# Editing a minibinder against a twin-arginine translocation pathway signal protein

A surface that mixes arginine, lysine and histidine with aromatic rings poses a double problem. A binder must cover the nonpolar parts while compensating the polar groups for the water it displaces. The site considered here was such a surface, on a Pseudomonadota protein annotated as a twin-arginine translocation pathway signal.

Target sequence: MKELSRRRFLAVSAATAAAVSAGPAMAKVGKSRNLKMRNLHTGERLNTAYWANGDYDGSGLKQFNRLLRDHRANEVTRMDPKLFDIVYKIKQKLNYNGEIEIISGYRSPKTNAKLRAAGRGVARRSYHTRGMALDIRMPGVALSKVRKAALDLKAGGVGFYPKSNFVHVDTGPVRRW

Starting binder sequence: MKFDYTEDELFAIIKDGIMEEHPTSDEAIKYLKKQIKKSGKNKKMYKKLLKFFKEKRELYENE

Modelled complex:
Amino acid sequence: MKELSRRRFLAVSAATAAAVSAGPAMAKVGKSRNLKMRNLHTGERLNTAYWANGDYDGSGLKQFNRLLRDHRANEVTRMDPKLFDIVYKIKQKLNYNGEIEIISGYRSPKTNAKLRAAGRGVARRSYHTRGMALDIRMPGVALSKVRKAALDLKAGGVGFYPKSNFVHVDTGPVRRW
Amino acid sequence: MKFDYTEDELFAIIKDGIMEEHPTSDEAIKYLKKQIKKSGKNKKMYKKLLKFFKEKRELYENE
């Protein structure tokens, strides 16, 4: 009687405590880094964590990789996870909690080859063709402020495109244009 | 399939590629001067890009 009751109590307590106290709620409170993005070409939206429990979140990264795919070729690549760190730090510096608009993410070699065939001097390589670049804006935030926040990170390349209304960020060498 | 790139989008793509292979303003300017000297079909475009990178170099030297 006592031994069976103690085993049932411990099993219930352990299962209940492990499921309730150690589950997703604890992970979400402590260390989640969420990004809210909209792909302006597809209209698709995503609001999920790219980082949780002290590490990159594989499920979240997979969803972001699909969001950021080359929509013209319908090709997905593994985006450099450091891109999400850059974007997250920019939004934190700006205290921005809105939706980040994505003008461009991955550009596949197929799409890039068609651009090159037009003979306009398109490079064979780009950080966009390597899954290492994003073109972004943050509605309601002046583009120059997004640029300044990106430059202050010194985390890669920063390009300023005010006519097209976006900032380019990448995980290449620190440089600006 | 048709690629609907505006001129501004195309210039952004070309600038990005230049800055990957020639990551400083001086290197980009040197590359563009070389392309202009070749007198190819894109000479007018390369002159516009050269002006852009010269202006950016001057701006950043004053920061």
């Amino acid at each position: 009687m006592k031994e069976l009751s103690r085993r049932r109590f411990l099993a219930v307590s352990a299962a209940t405590a492990a499921a309730v106290s150690a589950g997703p709620a604890m992970a979400k409170v402590g260390k989640s880094r969420n990004l809210k993005m909209r792909n302006l070409h597809t209209g698709e939206r995503l609001n999920t964590a790219y980082w949780a429990n002290g590490d990159y979140d594989g499920s979240g990264l997979k969803q972001f990789n699909r969001l950021l795919r080359d929509h013209r070729a319908n090709e997905v690549t593994r985006m450099d996870p450091k891109l999400f760190d850059i974007v997250y730090k920019i939004k934190q510096k700006l205290n921005y909690n809105g939706e980040i608009e994505i003008i461009s993410g991955y550009r596949s070699p197929k799409t890039n080859a068609k651009l090159r065939a037009a003979g306009r001097g398109v490079a064979r390589r780009s950080y966009h063709t390597r899954g290492m670049a994003l073109d972004i804006r943050m509605p309601g935030v002046a583009l120059s402020k997004v640029r300044k926040a990106a430059l202050d990170l010194k985390a890669g390349g920063v390009g300023f495109y005010p006519k097209s209304n976006f900032v380019h960020v990448d995980t290449g060498p620190v440089r600006r244009w | 399939m048709k690629f609907d790139y505006t001129e501004d989008e195309l210039f952004a793509i070309i600038k990005d590629g230049i800055m990957e292979e020639h990551p400083t303003s001086d290197e980009a300017i040197k590359y563009l001067k070389k392309q202009i000297k070749k007198s190819g079909k894109n000479k007018k475009m390369y002159k516009k890009l050269l002006k852009f990178f010269k202006e950016k170099r001057e701006l950043y030297e004053n920061e």

The 63-residue binder faced the target mainly through helices 1 and 3. Each trial made one edit to the best design so far and was judged against it. All structures and binding effects described here were predicted by computation, and none was measured in a laboratory.

## Trial 1: Arginine in place of Met45

Arginine in place of Met45, in helix 3, gave a better predicted binder. Methionine had simply rested against target Arg120. Arginine kept that contact and added a hydrogen bond to the Arg120 backbone, which may have outweighed the cost of bringing two positive charges together. The edit was carried forward.

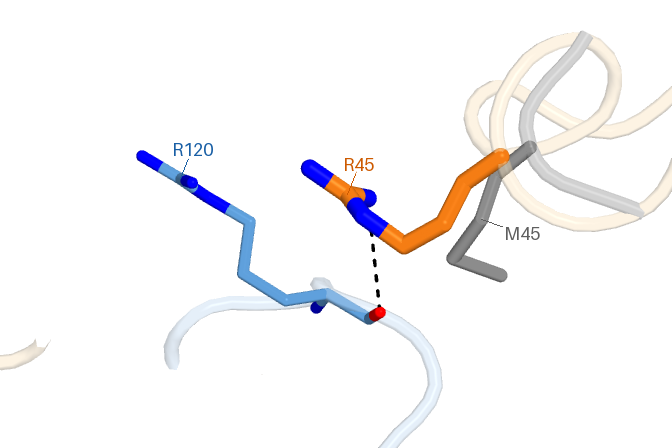
Arginine (orange) in place of Met45 (gray), with target Arg120 in blue. In every panel, a dashed line is a polar contact in that particular model; the text follows the consensus of the predictions, so the two can differ.

## Trial 2: Lysine in place of Met19

Lysine in place of Met19, in helix 1, was expected to hurt binding greatly. Methionine had lain against target Arg175 and Trp177, with its backbone hydrogen-bonded to Arg175. The variant could not be placed reliably on the target, perhaps because it brought a positive charge beside that arginine.

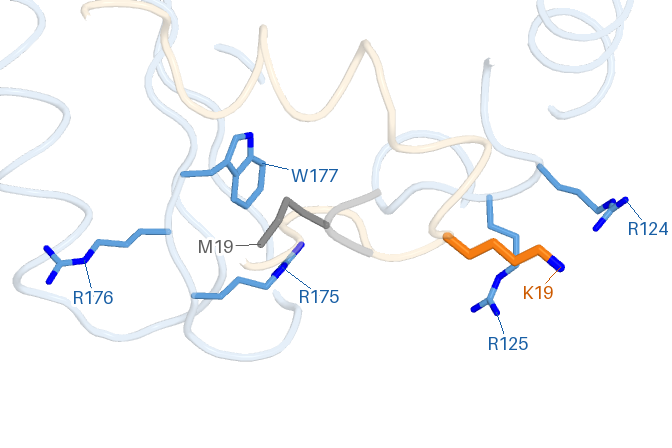
Lysine in place of Met19, overlaid on the earlier pose near target Arg175 and Trp177.

## Trial 3: Serine in place of Met19

With serine in place of Met19, the design was a poorer predicted binder. Serine still touched target Trp177, but both the packing and the hydrogen bond with target Arg175 disappeared. It was probably too short to span the surface that methionine covered, and Met19 stayed.

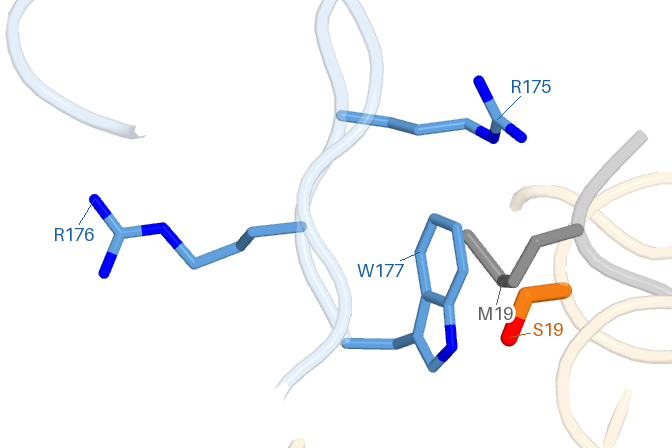
Serine in place of Met19, with target Arg175, Arg176 and Trp177.

## Trial 4: Lysine in place of Glu20

Lysine in place of Glu20 made a far poorer predicted binder. This helix 1 glutamate had formed salt bridges with target Arg125 and Arg130 while lying against target Ser126 and Tyr127. Reversing its charge presumably turned attraction into repulsion, and no dependable model of the complex emerged.

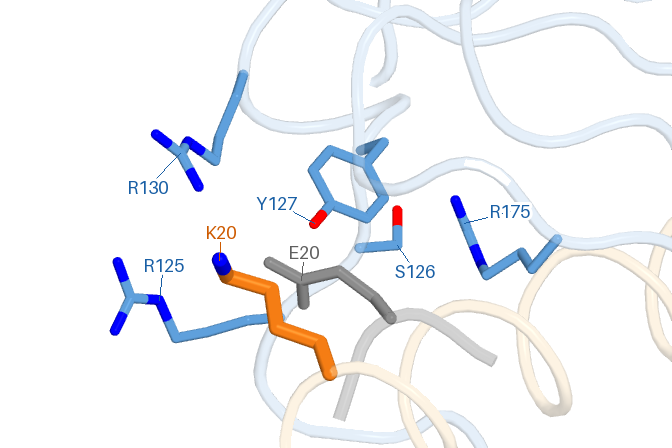
Lysine in place of Glu20, with target Arg125, Ser126, Tyr127 and Arg130.

## Trial 5: Glycine in place of Ala12

Glycine in place of Ala12, in helix 1, was expected to hurt considerably. Alanine had sat against the ring of target Tyr161, which glycine only grazed. Removing the methyl group probably cost nonpolar contact, and the flexibility of glycine may also have destabilized the helix.

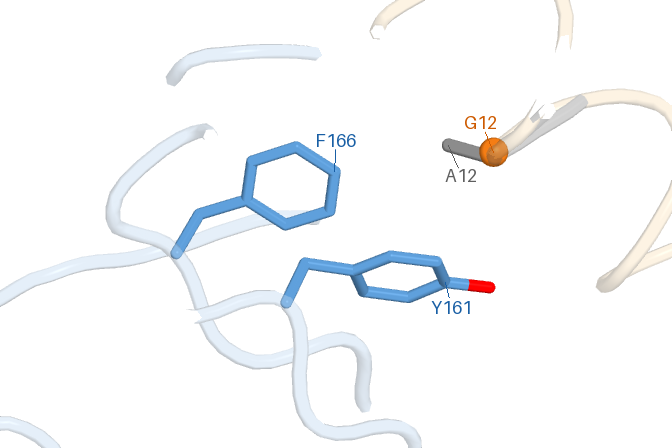
Glycine in place of Ala12, beside target Tyr161 and Phe166.

## Trial 6: Lysine in place of Asp16

Putting lysine in place of Asp16 produced a much poorer predicted binder. From helix 1, aspartate had hydrogen-bonded to target His128, Tyr161 and His168, although it lay near the like charge of target Asp135. The variant had no well-defined binding position. A long, positive side chain that cannot accept hydrogen bonds probably did not fit this polar network.

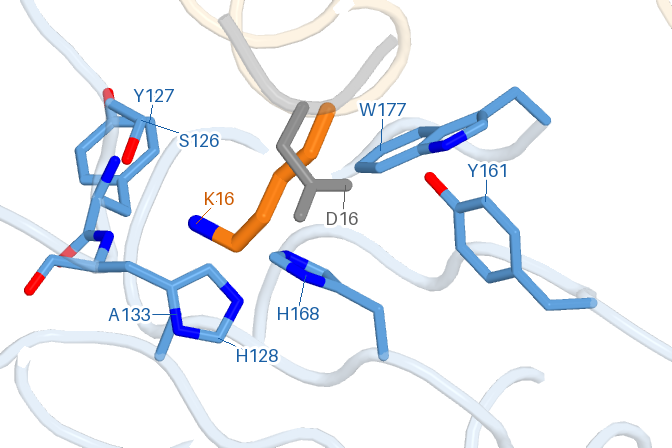
Lysine in place of Asp16, overlaid on the earlier pose near target His128, Tyr161 and His168.

## Trial 7: Glutamine in place of Tyr60

Glutamine in place of Tyr60, in helix 3, left predicted binding about the same. Tyrosine had hydrogen-bonded to target Arg147 and leaned on target Arg176, whereas glutamine hydrogen-bonded to the Arg176 backbone. The exchange appeared roughly even, and Tyr60 was retained.

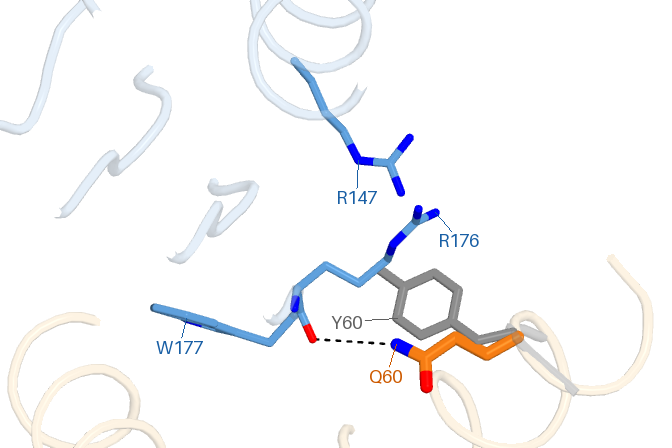
Glutamine in place of Tyr60, with target Arg147, Arg176 and Trp177.

## Trial 8: Tyrosine in place of Phe52

Tyrosine in place of Phe52 made little difference to predicted binding. Either ring reached from helix 3 to target Trp177, and the added hydroxyl found no hydrogen-bond partner on the target. Elsewhere, binder Asp16 lost its hydrogen bond to target His168. The edit was not kept.

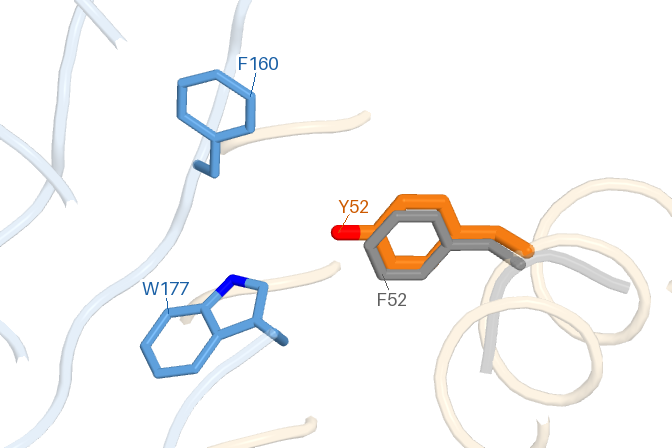
Tyrosine in place of Phe52, near target Phe160 and Trp177.

## Trial 9: Leucine in place of Phe53

Leucine in place of Phe53, also in helix 3, yielded a far poorer predicted binder. Phenylalanine had only brushed target Trp177, yet the variant lacked a reliable bound arrangement. So slight a contact did not explain the result, although the ring may have supported the binder's own fold.

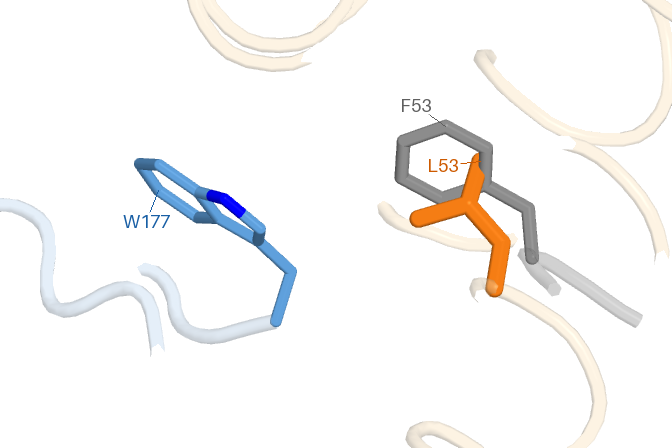
Leucine in place of Phe53, with target Trp177.

## Trial 10: Alanine in place of Asp16

Alanine in place of Asp16 was expected to hurt binding severely. It removed the carboxylate that had bonded to target His128, Tyr161 and His168, and the binder's placement became uncertain. Since a small neutral residue fared badly just as lysine had, those hydrogen bonds seemed to matter more than any repulsion from target Asp135.

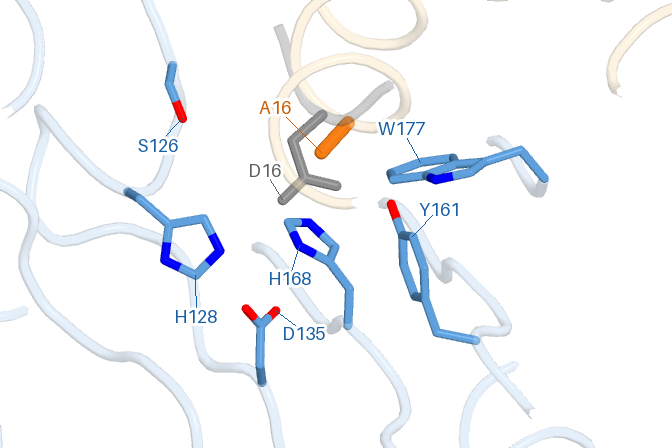
Alanine in place of Asp16, with target His128, Asp135, Tyr161 and His168.

## Trial 11: Tyrosine in place of Met19

With tyrosine in place of Met19, the design became a much poorer predicted binder. No trustworthy complex was obtained, but a rigid ring may have been unable to settle against target Arg175 and Trp177 as methionine had. Together with lysine and serine, this suggested a need for a long, flexible, uncharged side chain.

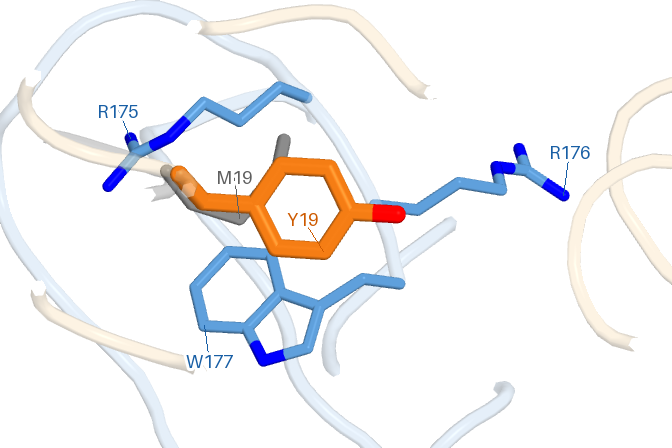
Tyrosine in place of Met19, beside target Arg175, Arg176 and Trp177.

## Trial 12: Tryptophan in place of Tyr60

Tryptophan in place of Tyr60 was expected to hurt. The larger ring touched target Trp177 as well as Arg176, but gave up the hydrogen bond to target Arg147. Glutamine had lost that bond without penalty while forming another, so extra packing may have been a poor substitute for a polar contact.

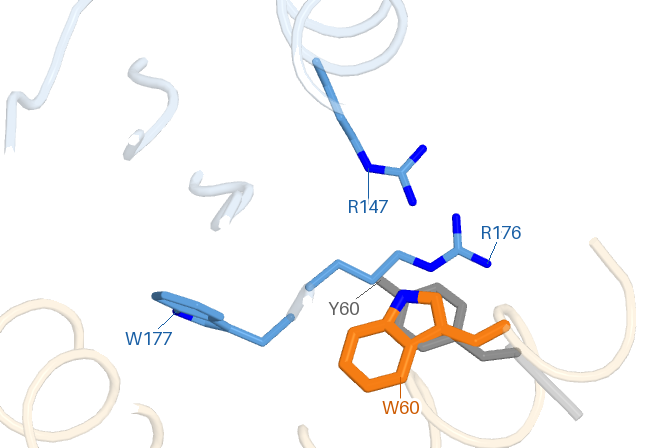
Tryptophan in place of Tyr60, with target Arg147, Arg176 and Trp177.

## Trial 13: Glutamine in place of Arg45

Glutamine in place of Arg45 gave a better predicted binder. It preserved the hydrogen bond to the backbone of target Arg120 and added one to the side chain. Glutamine's neutral amide can both donate and accept hydrogen bonds, so it probably offered the benefit of arginine without the repulsion. The Gln45 variant became the best design so far.

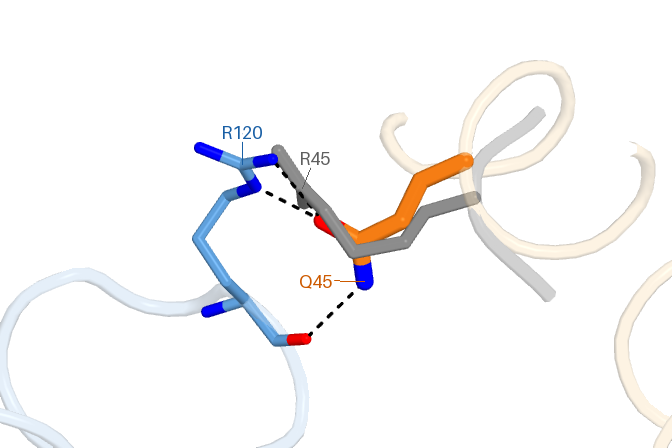
Glutamine in place of Arg45, beside target Arg120.

## Trial 14: Methionine in place of Gly17

Methionine in place of Gly17 was expected to hurt greatly. Glycine had made only glancing contact with target Ala123 and Arg125, and the variant found no convincing position on the target. Sparse contact need not mean spare room: helix 1 may have passed too close here to admit a long side chain.

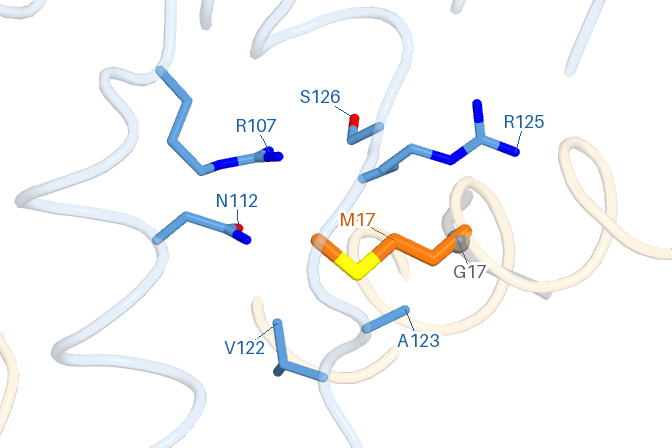
Methionine in place of Gly17, near target Val122, Ala123, Arg125 and Ser126.

## Trial 15: Glutamate in place of Leu10

Glutamate in place of Leu10, in helix 1, made a far poorer predicted binder. Leucine had rested on target Arg120. Although glutamate can pair with arginine, the complex could no longer be modelled with confidence. Arginine also has a hydrocarbon stem, and this position may have needed a nonpolar partner for it.

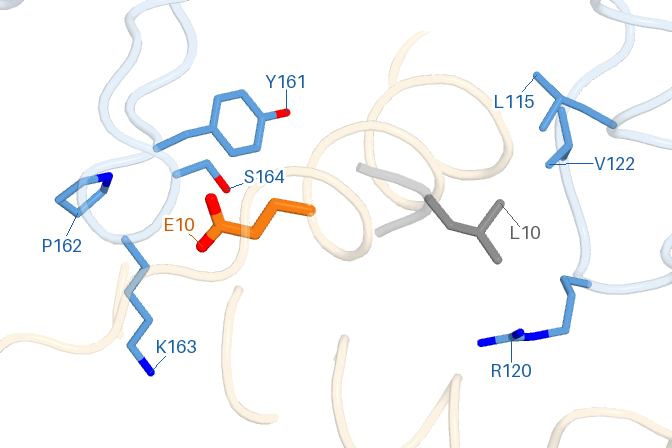
Glutamate in place of Leu10, overlaid on the earlier pose near target Leu115, Arg120 and Val122.

## Trial 16: Phenylalanine in place of Lys56

Phenylalanine in place of Lys56, in helix 3, was expected to hurt badly. The ring kept lysine's contact with target Trp177 and also reached target Arg176, so the local contacts did not explain the outcome. Binder Met1 and Phe3 lost contact with target Lys114 and Leu115, respectively, possibly reflecting a shift of the whole binder.

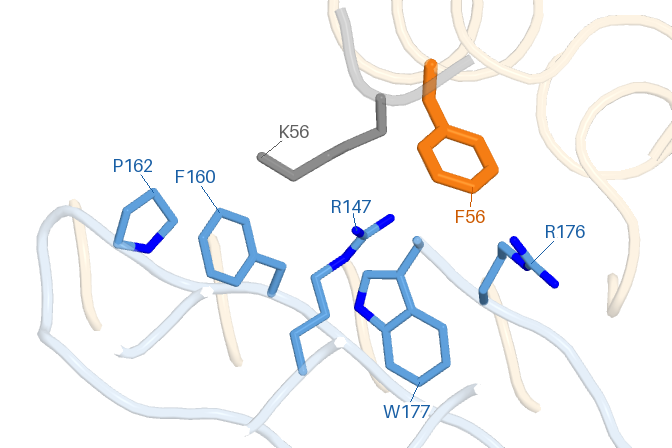
Phenylalanine in place of Lys56, with target Phe160, Arg176 and Trp177.

## Trial 17: Histidine in place of Lys15

Histidine in place of Lys15, in helix 1, resulted in a much poorer predicted binder. Both residues lay against target Tyr161, while binder Phe3 traded contact with target Ala118 for target Lys114. These modest differences left the large loss unexplained.

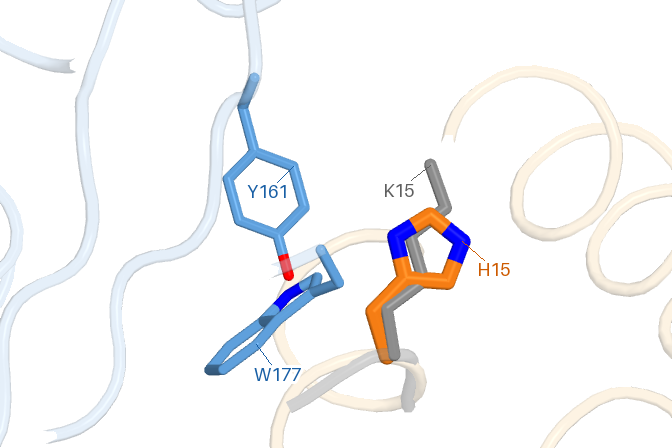
Histidine in place of Lys15, near target Tyr161 and Trp177.

## Trial 18: Valine in place of Ala12

Valine in place of Ala12 was expected to help. It maintained contact with target Tyr161 and extended to target Phe166, while binder Lys56 gained a hydrogen bond to the backbone of target Phe160. The progression from glycine through alanine to valine suggested a benefit from covering this aromatic patch more fully. Val12 was carried forward with Gln45.

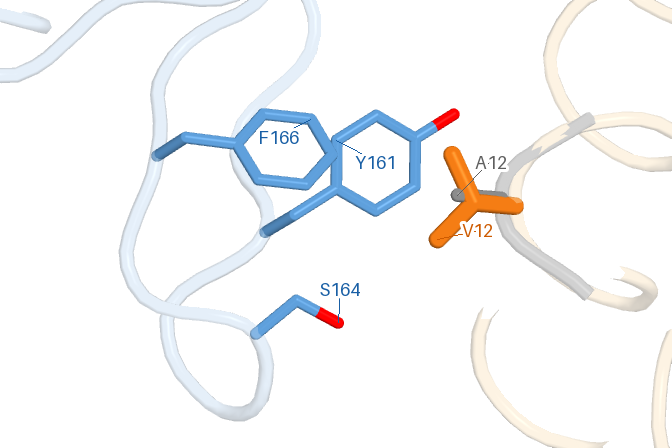
Valine in place of Ala12, with target Tyr161, Ser164 and Phe166.

## Trial 19: Alanine in place of Lys15

With alanine in place of Lys15, the design was a better predicted binder. Contact with target Tyr161 persisted, so the local contacts gave no clear reason. Alanine favors helices and carries no charge, and its small size may have suited a position where histidine had fared badly. The edit was kept.

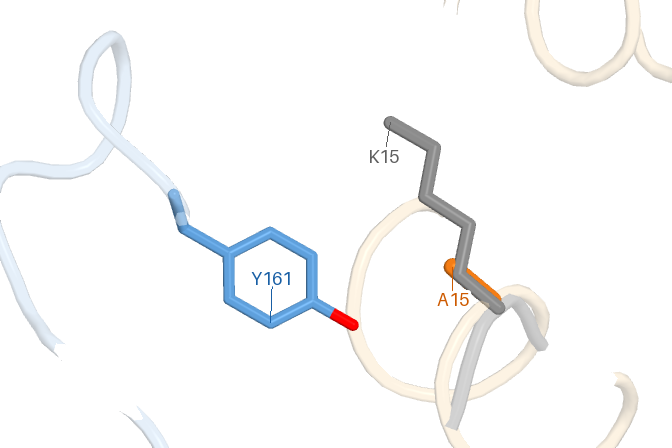
Alanine in place of Lys15, beside target Tyr161.

## The design with Val12, Ala15 and Gln45

The best design overall had valine in place of Ala12, alanine in place of Lys15 and glutamine in place of Met45. It was a far better predicted binder than the starting design, and its interface was modelled with confidence.

Final binder sequence: MKFDYTEDELFVIIADGIMEEHPTSDEAIKYLKKQIKKSGKNKKQYKKLLKFFKEKRELYENE

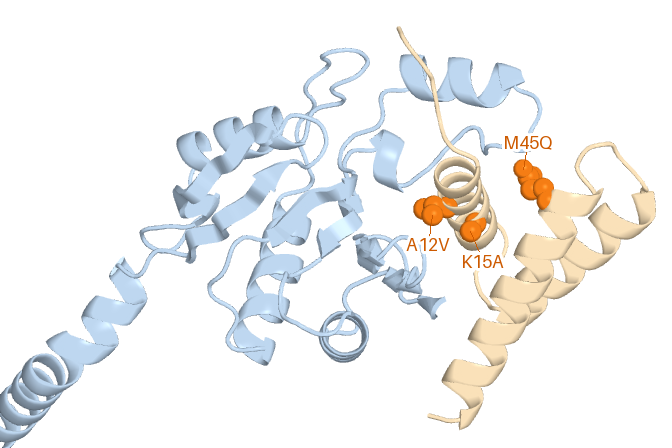
The final complex, with the target in pale blue, the binder in pale orange and the edited side chains Val12, Ala15 and Gln45 as orange spheres.

## What this target wants from a binder

Along binder helix 1, the predictions favored carboxylates with specific partners: Asp16 for target Tyr161 and His168, and Glu20 for target Arg130. Around them they favored nonpolar side chains of suitable size, with valine at position 12 against target Tyr161 and Phe166, alanine at 15, leucine at 10, and flexible methionine at 19 against target Arg175 and Trp177. Glycine was preferred to methionine at 17.

Along helix 3, they favored a neutral amide at position 45 to hydrogen-bond with target Arg120, and retention of Phe53 and Lys56 beside target Trp177. Position 52 accepted phenylalanine or tyrosine, and position 60 tyrosine or glutamine.

The predictions disfavored positive charge at binder positions 16, 19 and 20, negative charge at 10, and smaller side chains at 12, 16, 19 and 53. They also disfavored the new or larger rings tried at 15, 19, 56 and 60, even where a ring touched more of the target.